# An antibody Fv against a Pirellulaceae zinc-finger protein

The starting design is an antibody Fv that sits on loops of a transcription factor zinc-finger domain-containing protein from Pirellulaceae. All structures and outcomes here are computed predictions, plausible but untested by experiment.

Target sequence: MIPEHSIDYCPICGGGLCGIRICGIDTNAPHGLVVCDECEAIWLSPSITAPHQYPDSSNAACPICLAPLWGDQSRWATYEDCVVLGWEHAIDPELDHVNES

Starting design: VH: EVQLQESGPSLVKPSQTLSLTCSVTGDSIANKYWSWIRKFPGNKLEYMGYIFNEQFIYYHPSLKSRISITRDTSKNQYYLQLNSVTTEDTATYYCASESLDVWGAGTTVTVSS VL: DIVLTQSPATLSVTPGDSVSLSCRASQSIFKVLHWYQQKSHESPRLLIKYSSTLQSGIPSRFSGSGSGTDFTLSINSVETEDFGMYFCQQSLEQPYTFGGGTKLEIK

In silico complex, binder last:
Amino acid sequence: MIPEHSIDYCPICGGGLCGIRICGIDTNAPHGLVVCDECEAIWLSPSITAPHQYPDSSNAACPICLAPLWGDQSRWATYEDCVVLGWEHAIDPELDHVNES
Amino acid sequence: EVQLQESGPSLVKPSQTLSLTCSVTGDSIANKYWSWIRKFPGNKLEYMGYIFNEQFIYYHPSLKSRISITRDTSKNQYYLQLNSVTTEDTATYYCASESLDVWGAGTTVTVSS
Amino acid sequence: DIVLTQSPATLSVTPGDSVSLSCRASQSIFKVLHWYQQKSHESPRLLIKYSSTLQSGIPSRFSGSGSGTDFTLSINSVETEDFGMYFCQQSLEQPYTFGGGTKLEIK
């Protein structure tokens, strides 16, 4: 699957999409990440020119809550998720994608 | 418009702690990355680290045992501490915004007996 | 750590000359290479992001190119205000590193 809502093409690897992810789904503390869908660079905000980090290659975890980055408690954010995060203004609508579920 | 200004002492004795303040205007420091960089005599630049918040702080590995970067969001300031300084820590110290696109004016710190 | 090697160490030119400054990375950094100018007693000024993106307010005589390991900053028709130090910097991975600089000086 690829991101439904993205900030831009990845400035690090040049090929991936920097998509908005929501983590901590079904908890009392949901939170946002921006993640490149190819190189897995992670940002804690939509500012993708800021410092980035990478998950552990053997156990990719959310840097905020330590749950699995690609697990059941996270997803590529819907538009409604982006509004909850306050990040809807960072979306580039030209990069929007609809994933089949 | 974001502006940054370093402040602190210009002379520090060896073995003491160097302490600097970066005052930020034109933007909140919360939920953004803020950096410290230094330039040695001879034009060598070294990235020292950043703070995003109290849980997400980066330190250059060579400084990790003696560096501390902290912040006070109510004052819109962030801070550098460097413990146990030697003359090799003599440099101009800069604070900078998260993309390293806006820099403070720099403050020159000399470590000398 | 990623080492950035700048050459030449010094360029002596007359205003009006066109010049190219080199930055070579010790491993591929894709296009994650930025260029700064620093004049005496000033802080660094960002000129170019991501190899080739000219920053707002920077004169169009500045341009950047390259990807992978080899990068170039070009100044077309050097002006007197262009003399100073030029640094490249990578942000692919921590620690961020800078090149050793090229001094652009009047001949």

Heavy- and light-chain residues carry the prefixes H: and L:, and unprefixed residues belong to the target. Numbering is sequential along each chain.

In the heavy chain, H:Y33 lies against target A50 and P51, H:Y50 against P51, H:F52 against L44, and H:F56 across L44, P63 and I64. H:E98 and H:S99 hydrogen-bond to S47 and T49, respectively. In the light chain, L:V32 meets target I12, L:Y50 covers P11 and T49, L:Y96 touches P51, and the L:L92 backbone hydrogen-bonds to H52.

Each step mutates the parent sequence, meaning the best design so far, and is compared with it.

## Step 1: H:F56L

H:F56L, in CDR-H2, is predicted to weaken binding greatly. The phenylalanine spans target L44, P63 and I64, and with leucine the Fv cannot be placed reliably. Leucine is also hydrophobic, but probably lacks the breadth to cover this patch.

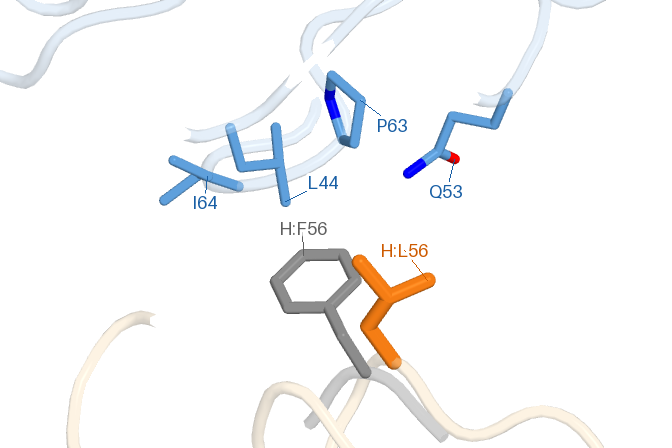
H:F56L near target L44, P63 and I64, with the old side chain gray, the new one orange and target residues blue. These views use one predicted model apiece and draw its polar contacts as dashes; a bond that most other predictions lack is treated as absent in the text.

## Step 2: L:F30M and L:V32A

With L:F30M and L:V32A in CDR-L1, predicted affinity rises. L:F30 only grazes target I12, whereas methionine settles against I12 and C13. Alanine gives up most of the valine's contact with I12, while L:K31 gains a backbone-to-backbone hydrogen bond to that residue. A flexible side chain and a smaller neighbor may let the loop sit closer, though their contributions cannot be separated. Both mutations carry forward.

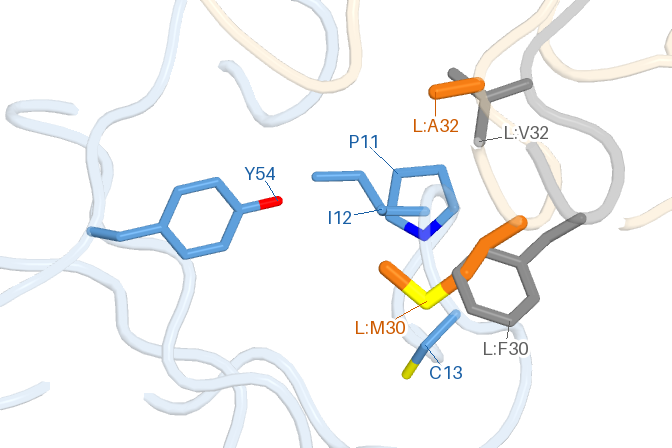
L:F30M and L:V32A beside target P11, I12 and C13.

## Step 3: H:Y33L and L:Y50F

Combining H:Y33L in CDR-H1 with L:Y50F in CDR-L2 makes predicted affinity fall sharply. In the parent sequence, H:Y33 covers target A50 and P51, and L:Y50 meets P11, I12 and T49. The variant has no dependable pose, which could reflect the lost ring, the lost L:Y50 hydroxyl, or both.

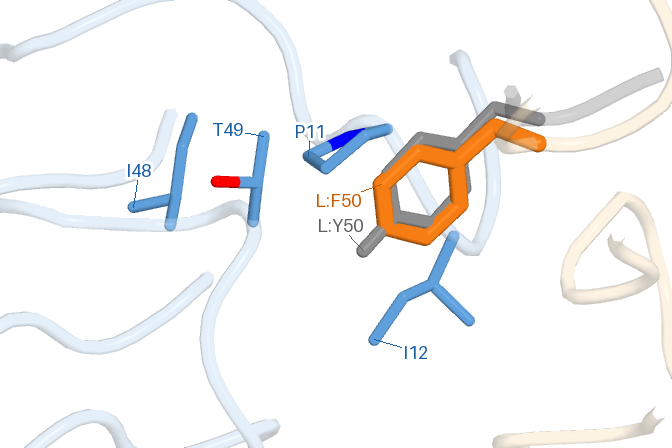
L:Y50F among target P11, I12, I48 and T49.

## Step 4: L:S91R

L:S91R, in CDR-L3, is predicted to weaken binding. The serine's backbone hydrogen bond to target H52 gives way to a bond from arginine to the T49 backbone. The bulkier residue may displace the loop, at a cost the new bond does not repay.

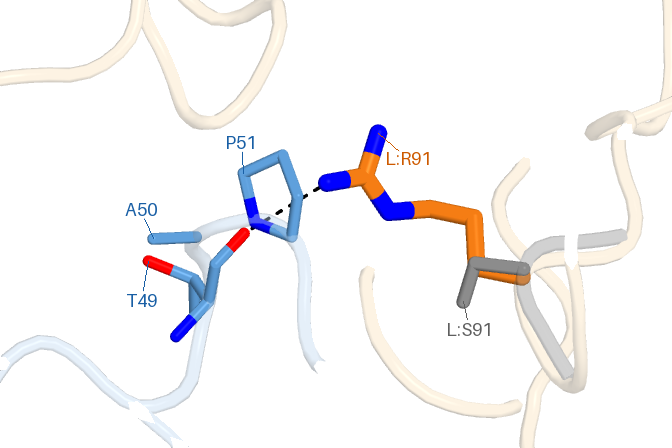
L:S91R with target T49, A50 and P51.

## Step 5: H:Y33G

Predicted affinity falls steeply with H:Y33G. Glycine removes the side chain resting on target A50 and P51, and no convincing complex emerges. This single mutation shows that the position matters in the model, probably through ring packing, although glycine may also loosen the loop.

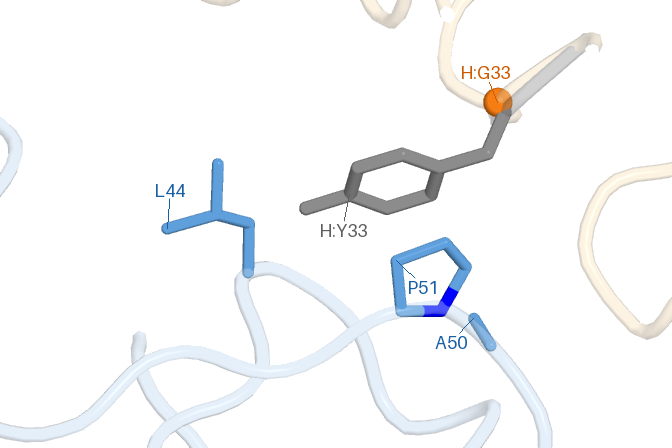
H:Y33G laid onto the parent sequence's pose, near target L44, A50 and P51.

## Step 6: H:Y33L and H:E98Y

Together, H:Y33L and the CDR-H3 mutation H:E98Y are predicted to weaken binding severely. They replace the ring over target A50 and P51 and the glutamate that bonds to S47 and touches A50. The resulting pose is too uncertain to read, and neither mutation can be blamed alone.

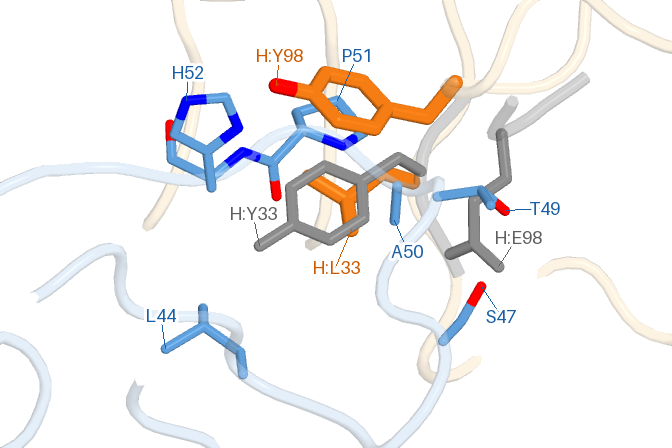
H:Y33L and H:E98Y laid onto the parent sequence's pose, near target S47, A50 and P51.

## Step 7: H:E98D and L:S91N

With H:E98D and L:S91N, predicted affinity falls. Aspartate keeps the hydrogen bond to target S47 and the contact with A50. Asparagine, however, only brushes H52, losing the serine's backbone bond. That resembles step 4, but the shorter acid may also contribute.

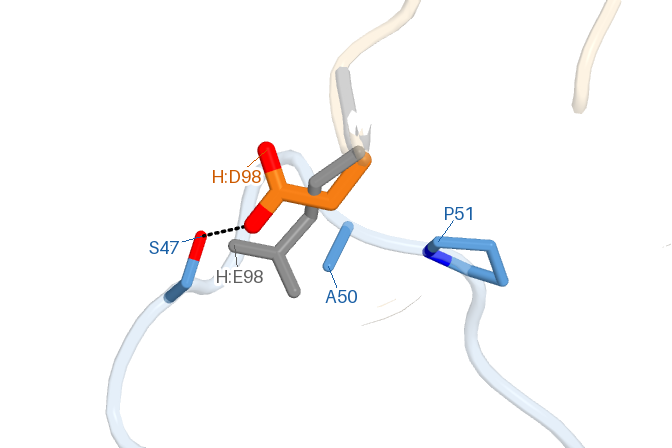
H:E98D beside target S47, A50 and P51.

## Step 8: L:L92F

L:L92F, in CDR-L3, is predicted to strengthen binding. The backbone retains the hydrogen bonds it now makes to target H52 and Y54, and the ring adds packing against I12. L:K31 also gains contact with G14. The larger side chain appears to bury more hydrophobic surface without disturbing the backbone, and it joins the parent sequence.

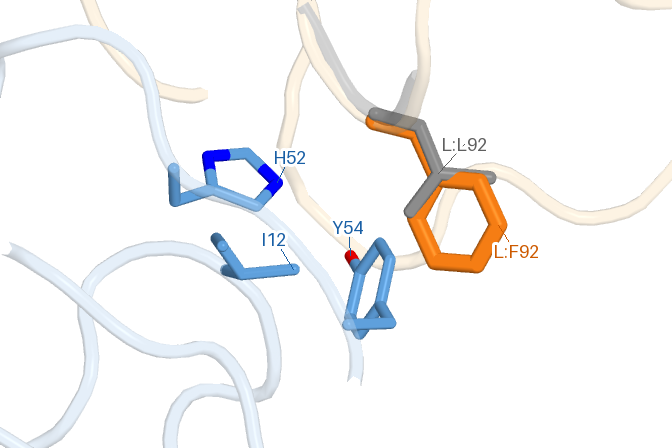
L:L92F with target I12, H52 and Y54.

## Step 9: H:S99D

H:S99D, in CDR-H3, leaves predicted affinity about level. Serine hydrogen-bonds to the side chain and backbone of target T49, while aspartate keeps only the packing there. Those bonds may add little net benefit over bonds to water. The parent sequence keeps serine.

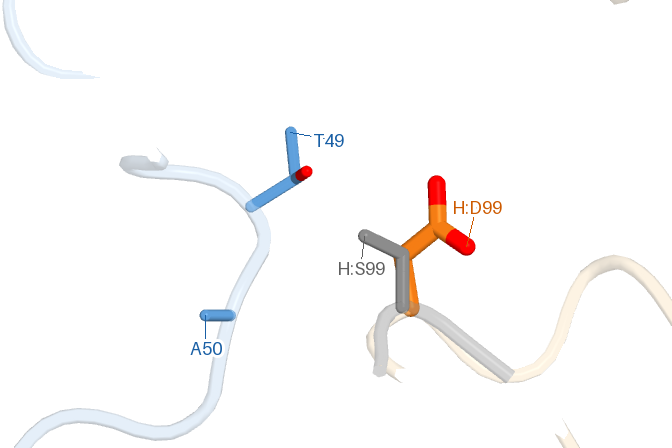
H:S99D next to target T49 and A50.

## Step 10: L:F92M

Predicted affinity falls with L:F92M. The backbone bonds to target H52 and Y54 survive, but packing against I12 disappears. L:K31 also loses G14, and L:S91 loses its backbone bond to H52. Since neither leucine nor methionine packs against I12, the ring's shape seems to matter more than hydrophobicity alone.

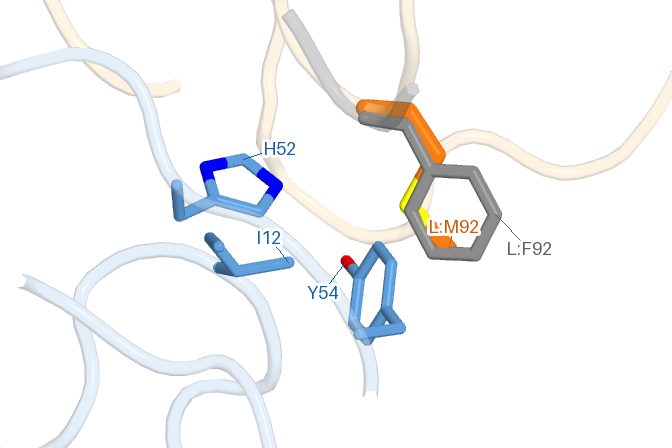
L:F92M with target I12, H52 and Y54.

## Step 11: H:F52I and L:Y50G

The CDR-H2 mutation H:F52I, paired with L:Y50G, is predicted to weaken binding drastically. The original rings rest on target L44 and on P11 and T49, respectively, and without them no reliable pose is found. Lost packing is a likely cause, but each mutation's share is unknown.

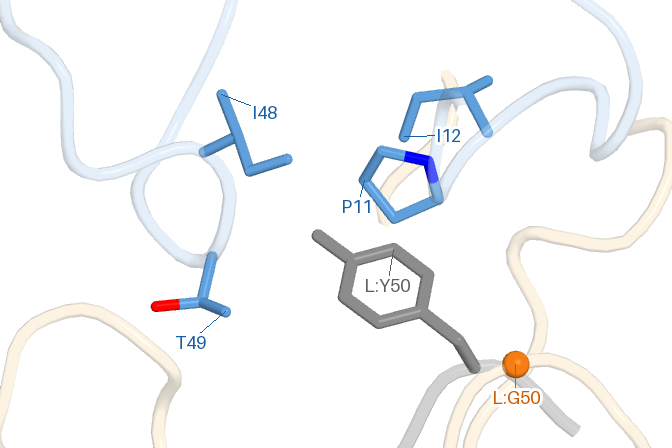
L:Y50G among target P11, I12, I48 and T49.

## Step 12: L:K31R

With L:K31R in CDR-L1, predicted affinity is essentially unchanged. Arginine preserves the backbone-to-backbone bond with target I12 and exchanges contact with G14 for a hydrogen bond to the P11 backbone. Gain and loss may roughly cancel, and lysine stays.

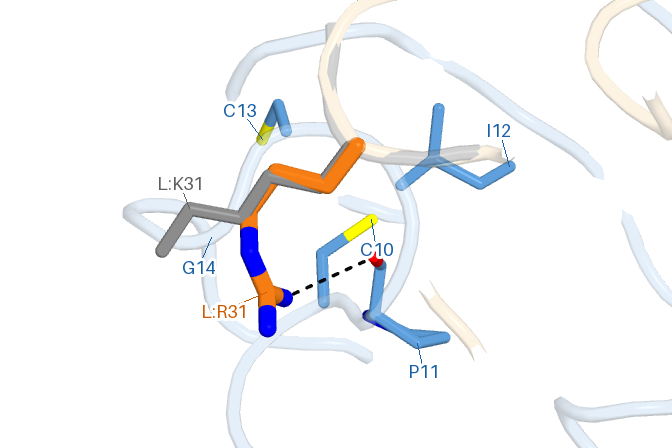
L:K31R along target P11, I12, C13 and G14.

## Step 13: H:Y33F and L:Q55D

Predicted affinity rises with H:Y33F and L:Q55D. Phenylalanine keeps the tyrosine's contacts with target A50 and P51 and adds L44, a nonpolar neighbor that may suit a ring without a hydroxyl. In CDR-L2, neither L:Q55 nor L:D55 touches the target consistently. The contacts point toward H:Y33F, but an indirect effect of the new charge cannot be excluded. Both mutations enter the parent sequence.

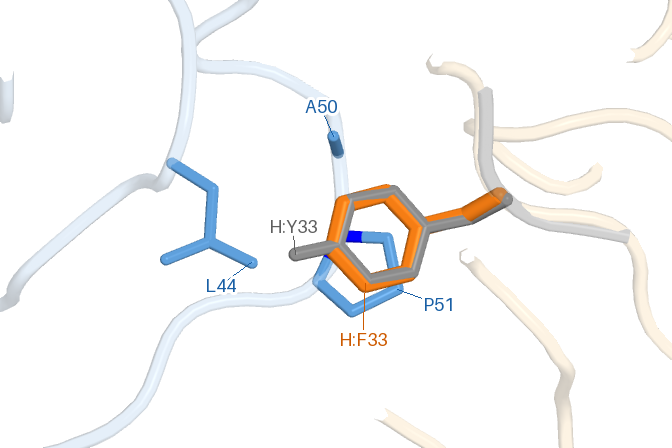
H:Y33F beside target L44, A50 and P51.

## Step 14: H:F56E

H:F56E is predicted to weaken binding. Glutamate still meets target L44 but lets go of P63 and I64. H:F33 also loses L44, and H:Q55 loses the hydrogen bond it makes to the I64 backbone in the parent sequence. A charged side chain seems a poor match for this nonpolar patch.

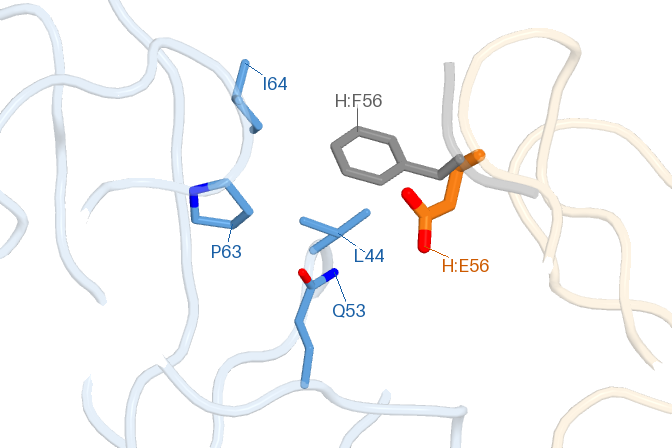
H:F56E near target L44, P63 and I64.

## Step 15: H:F33K and H:F56H

With H:F33K and H:F56H, predicted affinity falls a long way. Between them, the phenylalanines cover target L44, A50, P51, P63 and I64, whereas the variant's placement is uncertain. Burying a charged lysine and a smaller, polar ring here is probably costly, though neither is tested alone.

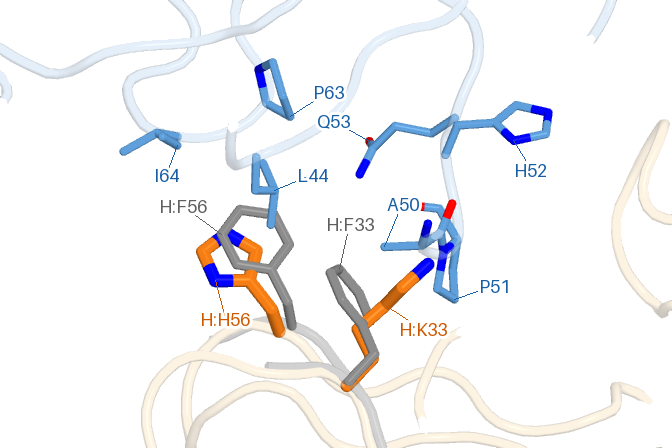
H:F33K and H:F56H laid onto the parent sequence's pose, near target L44, A50, P51, P63 and I64.

## Step 16: H:Q55N and H:F56L

The neighboring mutations H:Q55N and H:F56L are predicted to weaken binding. The shorter asparagine loses the bond to the target I64 backbone, and leucine leaves P63 and I64 and merely skims L44. H:F33 and H:F52 lose L44 too. As in step 1, leucine appears too small, although the contacts do not explain why the penalty is milder here.

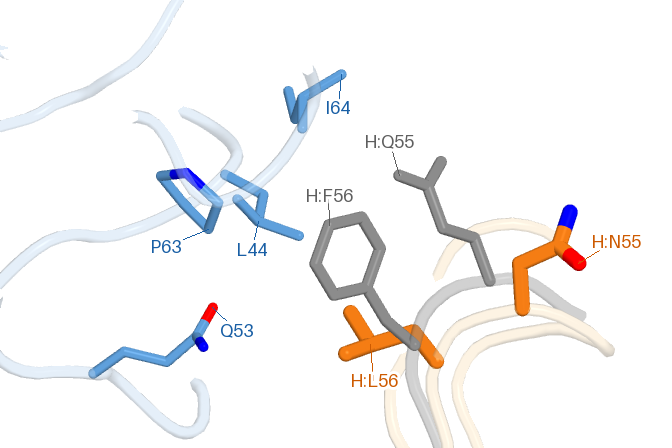
H:Q55N and H:F56L near target L44, Q53, P63 and I64.

## The final design

The best design comes from step 13 and carries H:Y33F, L:F30M, L:V32A, L:Q55D and L:L92F. Its predicted affinity is far above that of the starting design, and its interface is modelled with confidence.

Final design: VH: EVQLQESGPSLVKPSQTLSLTCSVTGDSIANKFWSWIRKFPGNKLEYMGYIFNEQFIYYHPSLKSRISITRDTSKNQYYLQLNSVTTEDTATYYCASESLDVWGAGTTVTVSS VL: DIVLTQSPATLSVTPGDSVSLSCRASQSIMKALHWYQQKSHESPRLLIKYSSTLDSGIPSRFSGSGSGTDFTLSINSVETEDFGMYFCQQSFEQPYTFGGGTKLEIK

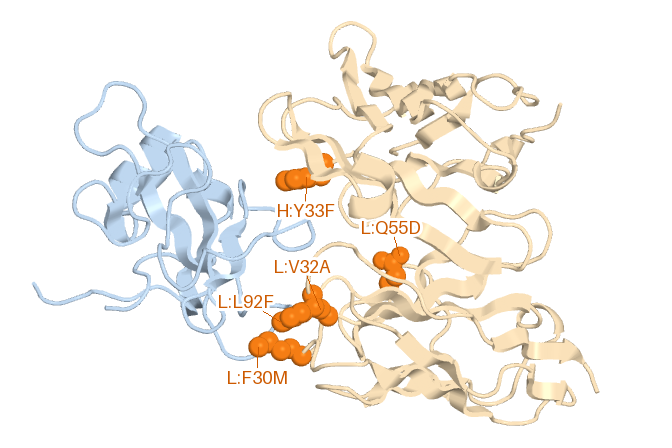
The final complex, with the target pale blue, the binder pale orange and side chains that differ from the start as orange spheres.

## What this target wants from a binder

The predictions favor aromatic rings over the target's nonpolar loops: H:F33 on L44, A50 and P51, and H:F56 on L44, P63 and I64. H:Y50, H:F52 and L:Y50 add further ring packing, though none is tested alone. Around target I12, the favored arrangement is a ring at L:F92 and a small L:A32 paired with a flexible L:M30, which also reaches C13 and C39 in the final design.

The preferred design keeps hydrogen bonds from H:Q55 to the target I64 backbone and from H:E98 to S47. It also uses its own backbone, joining L:K31 to I12, L:S91 to H52, and L:F92 to H52 and Y54. H:S99D and L:K31R are tolerated without predicted gain.

The predictions argue against removing the ring at H:F33, putting smaller or polar residues at H:F56, using aliphatic side chains at L:F92, and enlarging L:S91. In these models, a new side-chain hydrogen bond brings no benefit when it displaces existing packing or a backbone bond.